A minibinder against a DUF4248 protein, one substitution at a time

Let's begin with the surface the binder covers. On our target, a DUF4248 domain-containing protein from an uncultured Bacteroides species, it spans helices and neighboring loops and mixes hydrophobic side chains with charged ones.

The target is: MIQEKETKKYPYMGCYLFTKVAAMYFSTYTRADVCKRCFIEKIEEDKELYEKLKATEFTVTNKYVTPKQMSLIIEYWGIPYGI

Our starting minibinder, 94 residues long, is: SKLNERMDELFDLAQEYIKLNEAIKKHPDHPYAKEGEELLKKARKQIRKIFEIMVEAGKREELTEEENKRTEKYQKIARRLIEKVKKVLKKILQ

Predicted starting complex, target first:
């Protein structure tokens, strides 16, 4: 039962990137589903960001975030709090 | 793509930094805590440089060769620092 964590990358799948983004921005929550829900709620509350994201074919049900979408999120919210 | 790959590596690195920073903070009076904090400050600086590159590259949806090389350099420095922090934390927890 060694701790060897999964290090494989899913660059075009993006599923872990979406949940990783949520966990990074909302790191005060311990449950991943809570982090994800808060992430979605905050995106939907930020109408200017949300409109720009939708123009890039973003939906809150997507499993991954593209680099363009990520740059928009960082532009509006900055570098995640814990960094 | 290379941009996606580097972005994913950045998030992994940032999450390791956050976990180690929190772990070191749990032992503020330990003799090795200051060393750990100083290493983490240096790692944080490298990680923030990568974030700045990724923001601009993301707007263009492309990572230039120059940006890729700089990102790789900063990542290697941050990884070395992170490994040193792990050793410091191990000494603290022994």
């Amino acid at each position: 039962m060694i701790q060897e964590k999964e290090t494989k990358k899913y660059p075009y799948m993006g599923c872990y990137l979406f949940t990783k983004v949520a966990a990074m921005y909302f790191s005060t929550y311990t449950r991943a589903d809570v982090c994800k829900r808060c992430f979605i709620e905050k995106i939907e509350e930020d109408k200017e960001l949300y409109e720009k994201l939708k123009a890039t074919e973003f939906t809150v049900t997507n499993k991954y975030v593209t680099p363009k979408q990520m740059s928009l999120i960082i532009e509006y919210w900055g570098i995640p709090y814990g960094i | 793509s290379k941009l996606n790959e580097r972005m994913d590596e950045l998030f992994d690195l940032a999450q390791e930094y956050i976990k180690l920073n929190e772990a070191i903070k749990k032992h503020p009076d330990h003799p090795y805590a200051k060393e750990g904090e100083e290493l983490l400050k240096k790692a944080r600086k490298q990680i923030r440089k990568i974030f700045e590159i990724m923001v601009e590259a993301g707007k263009r949806e492309e990572l230039t060769e120059e940006e890729n090389k700089r990102t790789e350099k900063y990542q290697k420095i941050a990884r070395r620092l992170i490994e040193k922090v792990k050793k410091v934390l191990k000494k603290i927890l022994q």

Every structure and binding effect here comes from computation, and any could be mistaken. Each step changes one binder residue in the baseline, our best design so far.

We begin with V55H, in the binder's second helix. The starting design has no reliable placement on the target, so we can't assign the valine any contacts. Here's the deal: this variant is predicted to bind better. The histidine lies against target S71, I74 and E75 and hydrogen-bonds to the backbone of S71. A ring with polar edges probably suits this partly polar spot. V55H enters the baseline.

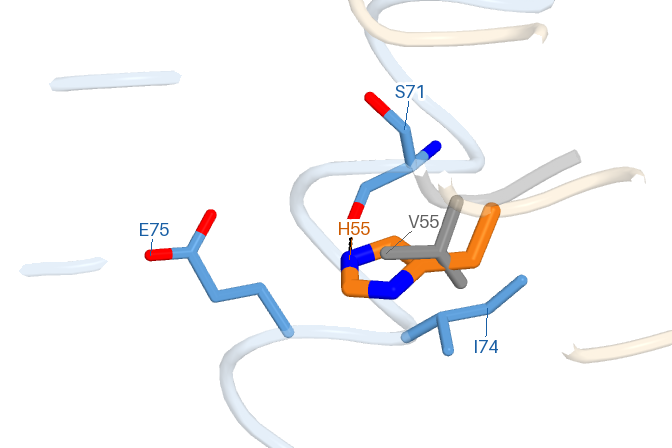
V55H beside target S71, I74 and E75, with the old side chain gray, the new one orange and target residues blue. Throughout, dashed lines are the polar contacts of just the one model drawn; only those that persist from model to model count as bonds in the text.

Next is F51A, a turn away, where the phenylalanine rests on target I79, P80 and I83. The predicted effect is strongly unfavorable. The binder loses its defined position, presumably because a methyl group leaves that hydrophobic patch uncovered.

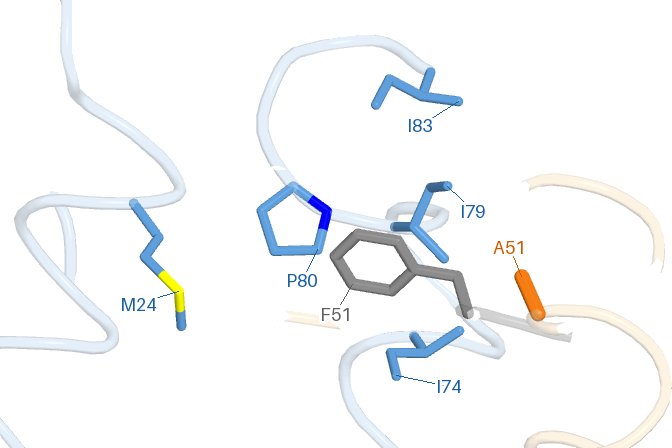
F51A with target M24, I74, I79, P80 and I83.

In the first helix, A14V replaces an alanine touching target M24 and I83. Predicted affinity comes out about even. Valine keeps both partners, while small contacts elsewhere come and go. There seems to be room for extra bulk but no reward, so we keep alanine.

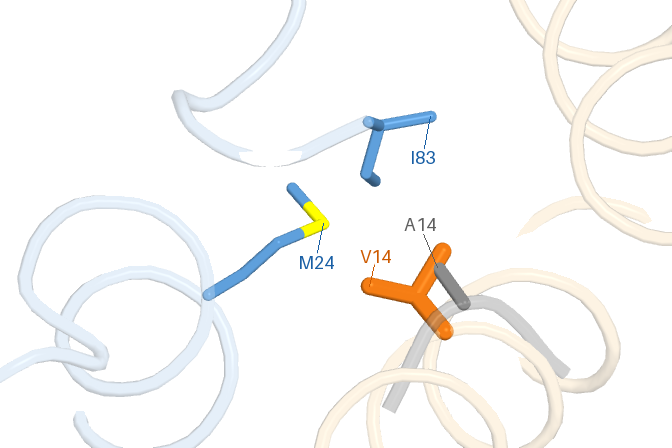
A14V with target M24 and I83.

I18T changes an isoleucine that meets target S27, G82 and I83. It leaves the modelled binder less sticky, with no dependable pose. Threonine is branched too, but smaller and more polar, and likely covers this spot less well.

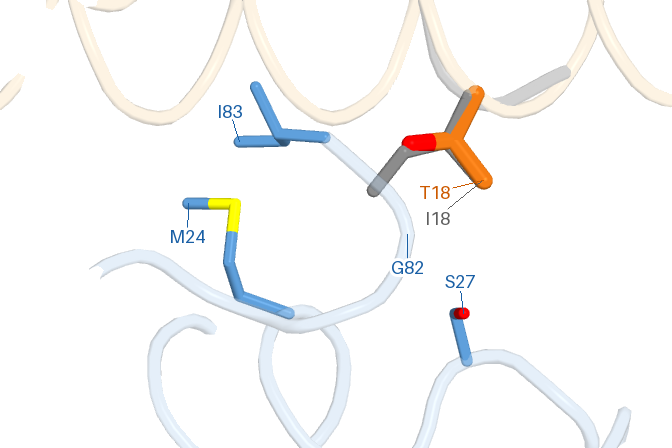
I18T, laid onto the earlier design's pose, with target M24, S27, G82 and I83.

Now R44K, in the second helix. The arginine leans on target I83 and hydrogen-bonds to its backbone. This one is expected to bind about the same. Lysine keeps the packing without the hydrogen bond, suggesting that bond is dispensable. Arginine stays.

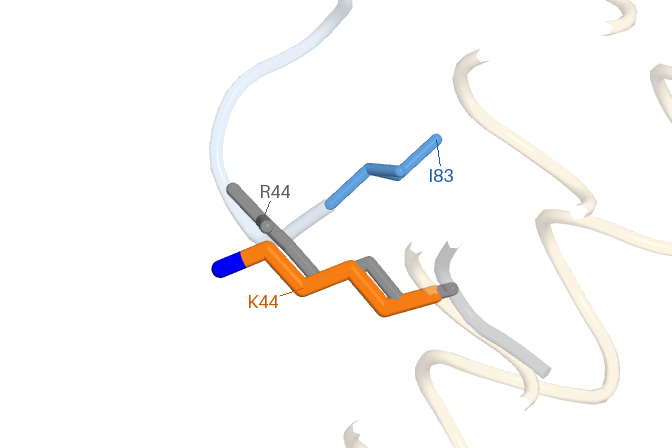
R44K with target I83.

H55E revisits the histidine that sits against target S71, I74 and E75. The computed effect is unfavorable, and the pose becomes uncertain. Glutamate lacks the ring and brings a negative charge near target E75, so polarity alone is apparently not enough.

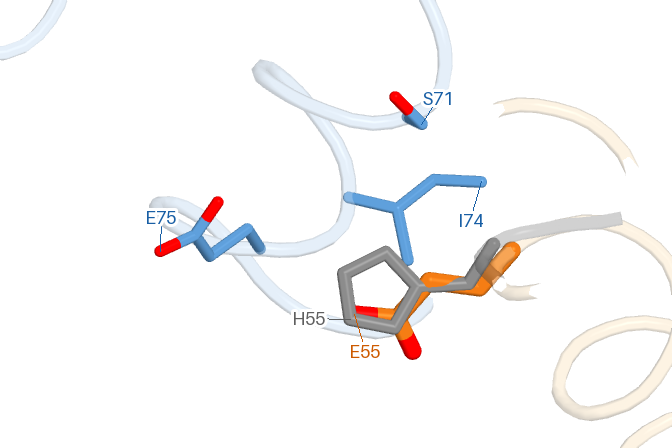
H55E with target S71, I74 and E75.

With F51I, we return to the phenylalanine on target I79, P80 and I83. We get a predicted loss of affinity and no settled placement. Isoleucine is hydrophobic, but probably can't match the ring's reach and broad face.

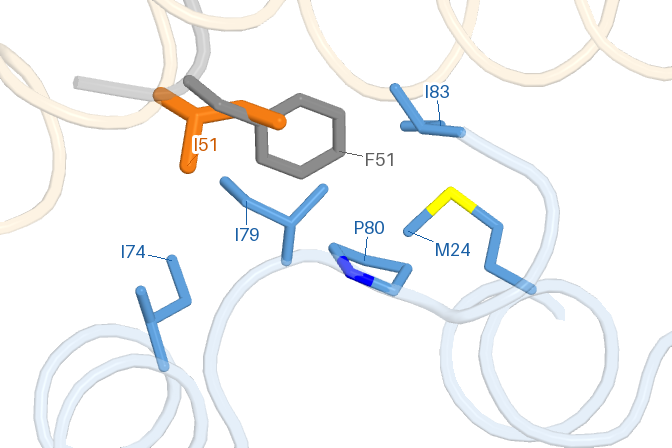
F51I with target M24, I74, I79, P80 and I83.

E61R reverses a charge in a binder loop, where the glutamate touches target K68. The binder comes out less sticky in the prediction, and its position is unclear. Repulsion between arginine and lysine is a plausible cause.

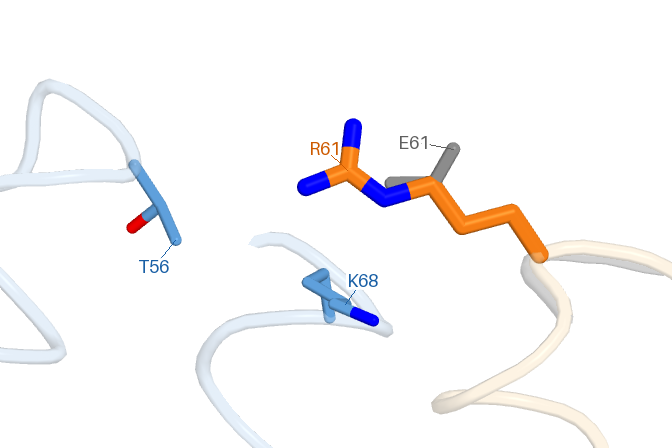
E61R, laid onto the earlier design's pose, with target T56 and K68.

F51V again replaces the ring over target I79, P80 and I83. The story here is far weaker predicted binding, without a trustworthy pose. Alanine, valine and isoleucine all fall short, and the largest loses least, which suggests this patch needs a big hydrophobic side chain.

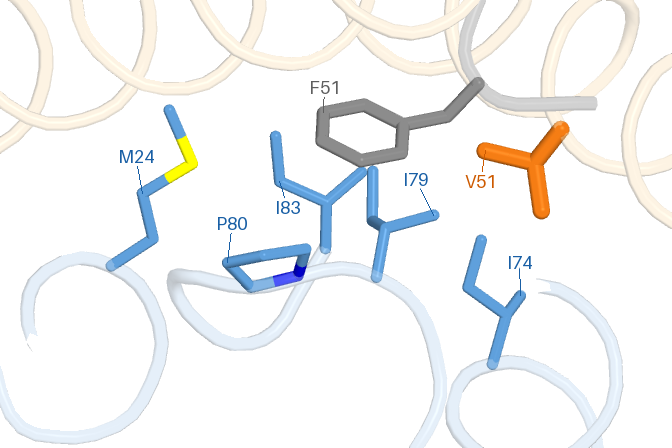
F51V with target M24, I74, I79, P80 and I83.

K59S alters a second-helix lysine whose backbone hydrogen-bonds to target K68. Its modelled effect is sharply unfavorable, and the binder no longer settles in place. Serine has the same backbone atoms, so the contact doesn't explain this. Perhaps serine, a poorer helix former, disturbs the local shape.

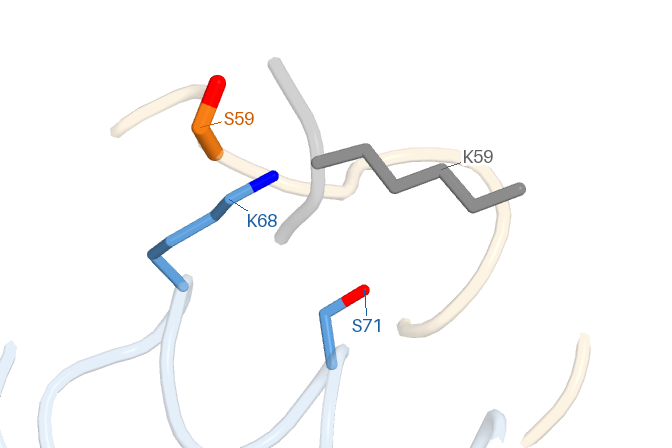
K59S with target K68 and S71.

R79E takes us to the binder's third helix, to an arginine with no lasting target contact. The result is a predicted gain in affinity. Glutamate makes no lasting contact either, so any explanation is indirect, perhaps overall charge or the binder's own stability. We carry R79E forward.

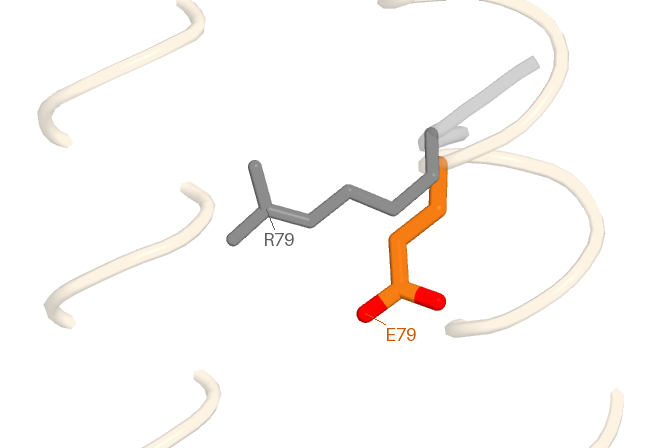
R79E, with no target residue close enough to be drawn.

D12H changes a first-helix aspartate that forms a salt bridge with target K20. It makes the computed binder less sticky. Histidine finds no steady partner, and binder I18 slips off target S27. The lost charge pairing is the likely cost.

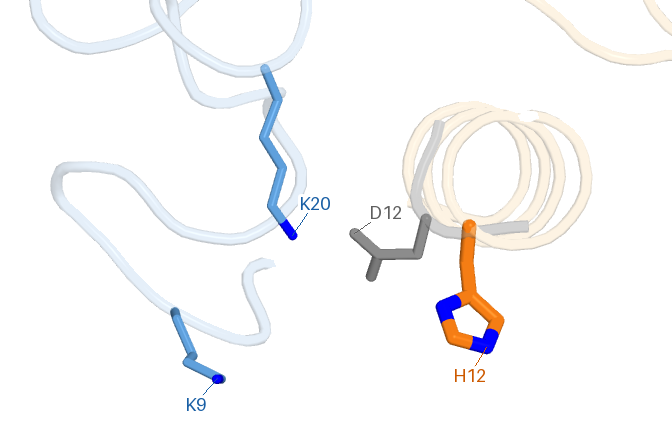
D12H with target K9 and K20.

Near the end of the second helix, G58Y replaces a glycine that only grazes target P67, K68 and S71. This variant is expected to bind far worse, and no clear pose emerges. The proteins may approach too closely here to admit a tyrosine.

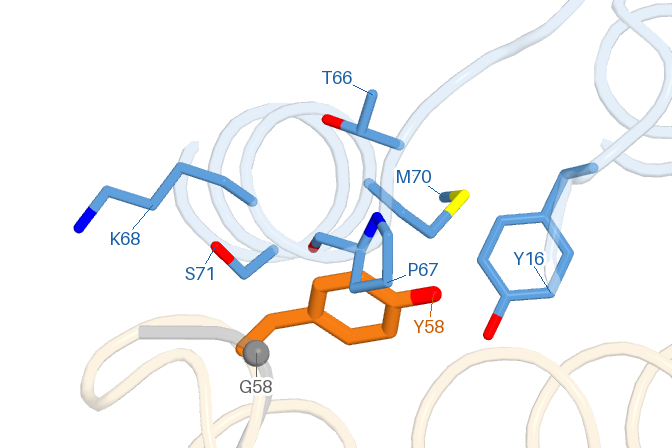
G58Y, laid onto the earlier design's pose, with target Y16, T66, P67, K68, M70 and S71.

M7R swaps a first-helix methionine nestled against target Y16, P67 and M70. The predicted effect is heavily unfavorable, leaving the placement unresolved. Arginine probably pays dearly for bringing charge into hydrophobic surroundings.

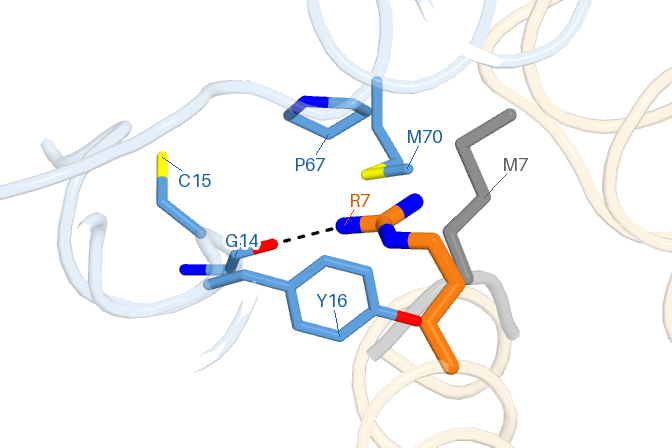
M7R with target G14, C15, Y16, P67 and M70.

One turn along comes F11M, at a phenylalanine touching target K20, V21, M24 and M70. Predicted affinity falls. Methionine retains the target's M24 and M70 but loses K20 and V21, so its flexible chain seems a poorer fit.

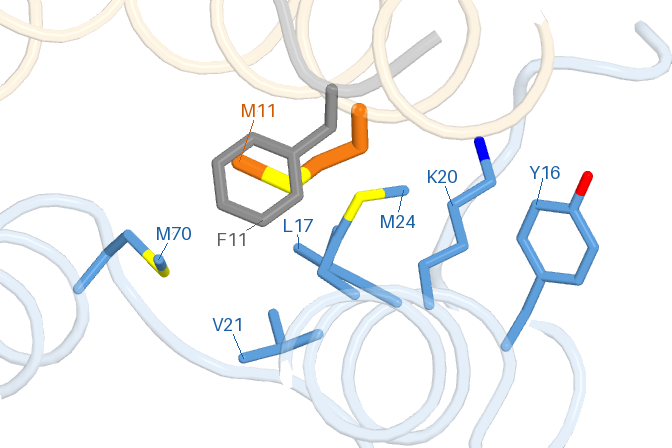
F11M with target Y16, L17, K20, V21, M24 and M70.

F11V replaces that same phenylalanine against target K20, V21, M24 and M70. The modelled binder becomes far stickier. Valine gives up target M70, keeps the others and adds L17. Binder Q15 now reaches target K20, and binder F51 reaches target M24, while the binder's A14 leaves target I83 and its H55 loses the hydrogen bond. A short, branched side chain may let the helix seat better than either longer one does. F11V joins the baseline.

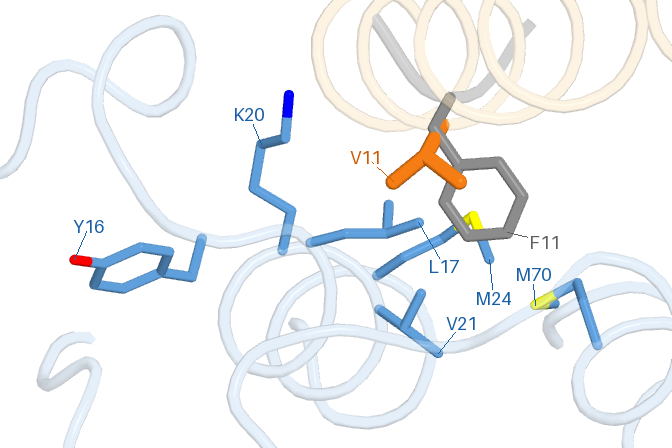
F11V with target Y16, L17, K20, V21, M24 and M70.

Q15E puts a charge on the first-helix glutamine lying against target Y12, K20 and M24. What we find is much weaker predicted binding. Glutamate forms a salt bridge with target K20 but leaves Y12 and M24, and binder D8 loses its own bridge to that lysine. Other contacts shift too, and the return of binder H55's hydrogen bond doesn't compensate. The new acid seems to compete for an already paired lysine while sacrificing packing.

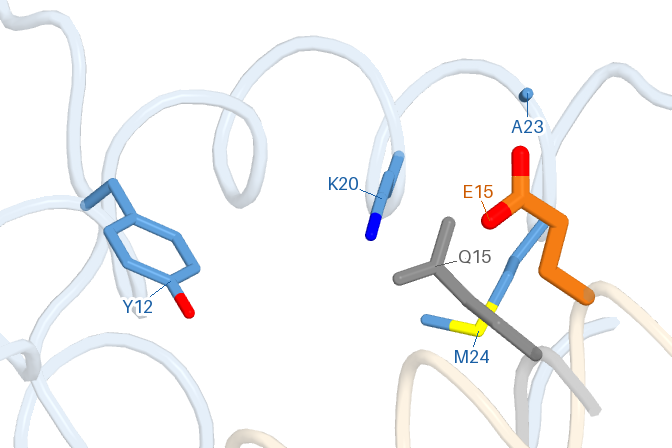
Q15E with target Y12, K20, A23 and M24.

N4Y changes an asparagine near the binder's start that touches target P67. The computed effect is essentially neutral. Tyrosine keeps that contact and adds target L17, and binder M7 picks up target T66. Extra contact at this edge apparently buys little, so asparagine stays.

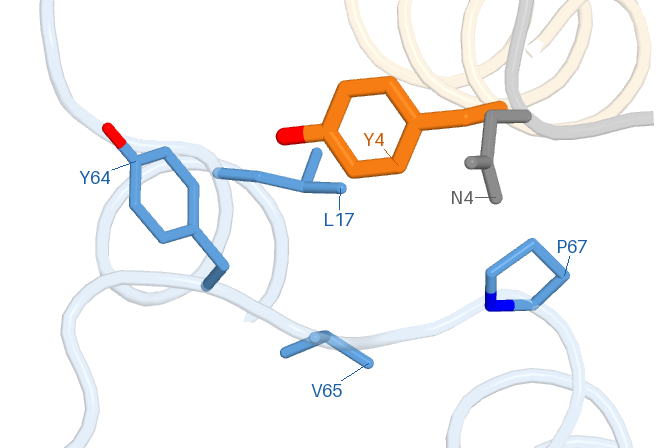
N4Y with target L17, Y64, V65 and P67.

Our best design therefore carries V55H, R79E and F11V. It has a confidently modelled interface and is predicted to bind far better than the start.

Its sequence is: SKLNERMDELVDLAQEYIKLNEAIKKHPDHPYAKEGEELLKKARKQIRKIFEIMHEAGKREELTEEENKRTEKYQKIAERLIEKVKKVLKKILQ

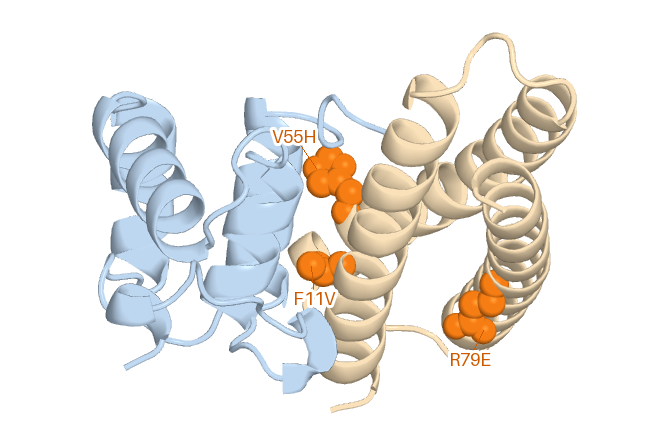
The final complex, with the target pale blue, the binder pale orange and the side chains that differ from the start as orange spheres.

So what does this target want? The predictions favor hydrophobic side chains of the appropriate shape along the binder's first two helices. That means a large ring at F51 over target I79, P80 and I83, compact V11 against target L17, V21 and M24, M7 on target P67 and M70, and I18 by target S27 and I83.

Around these, they favor H55 against target S71, I74 and E75, the acids D8 and D12 paired with target K20, and neutral Q15 beside them. They also favor keeping binder G58, K59 and E61 near target K68, and glutamate at binder position 79, away from the interface. Binder positions 4, 14 and 44 tolerate the substitutions tried.

The predictions argue against shrinking binder F51, making 18 polar, crowding 58, removing the acid at 12, or placing positive charge at 7 or 61 and negative charge at 15 or 55. And a new contact needn't mean better predicted binding, so always ask what it displaces.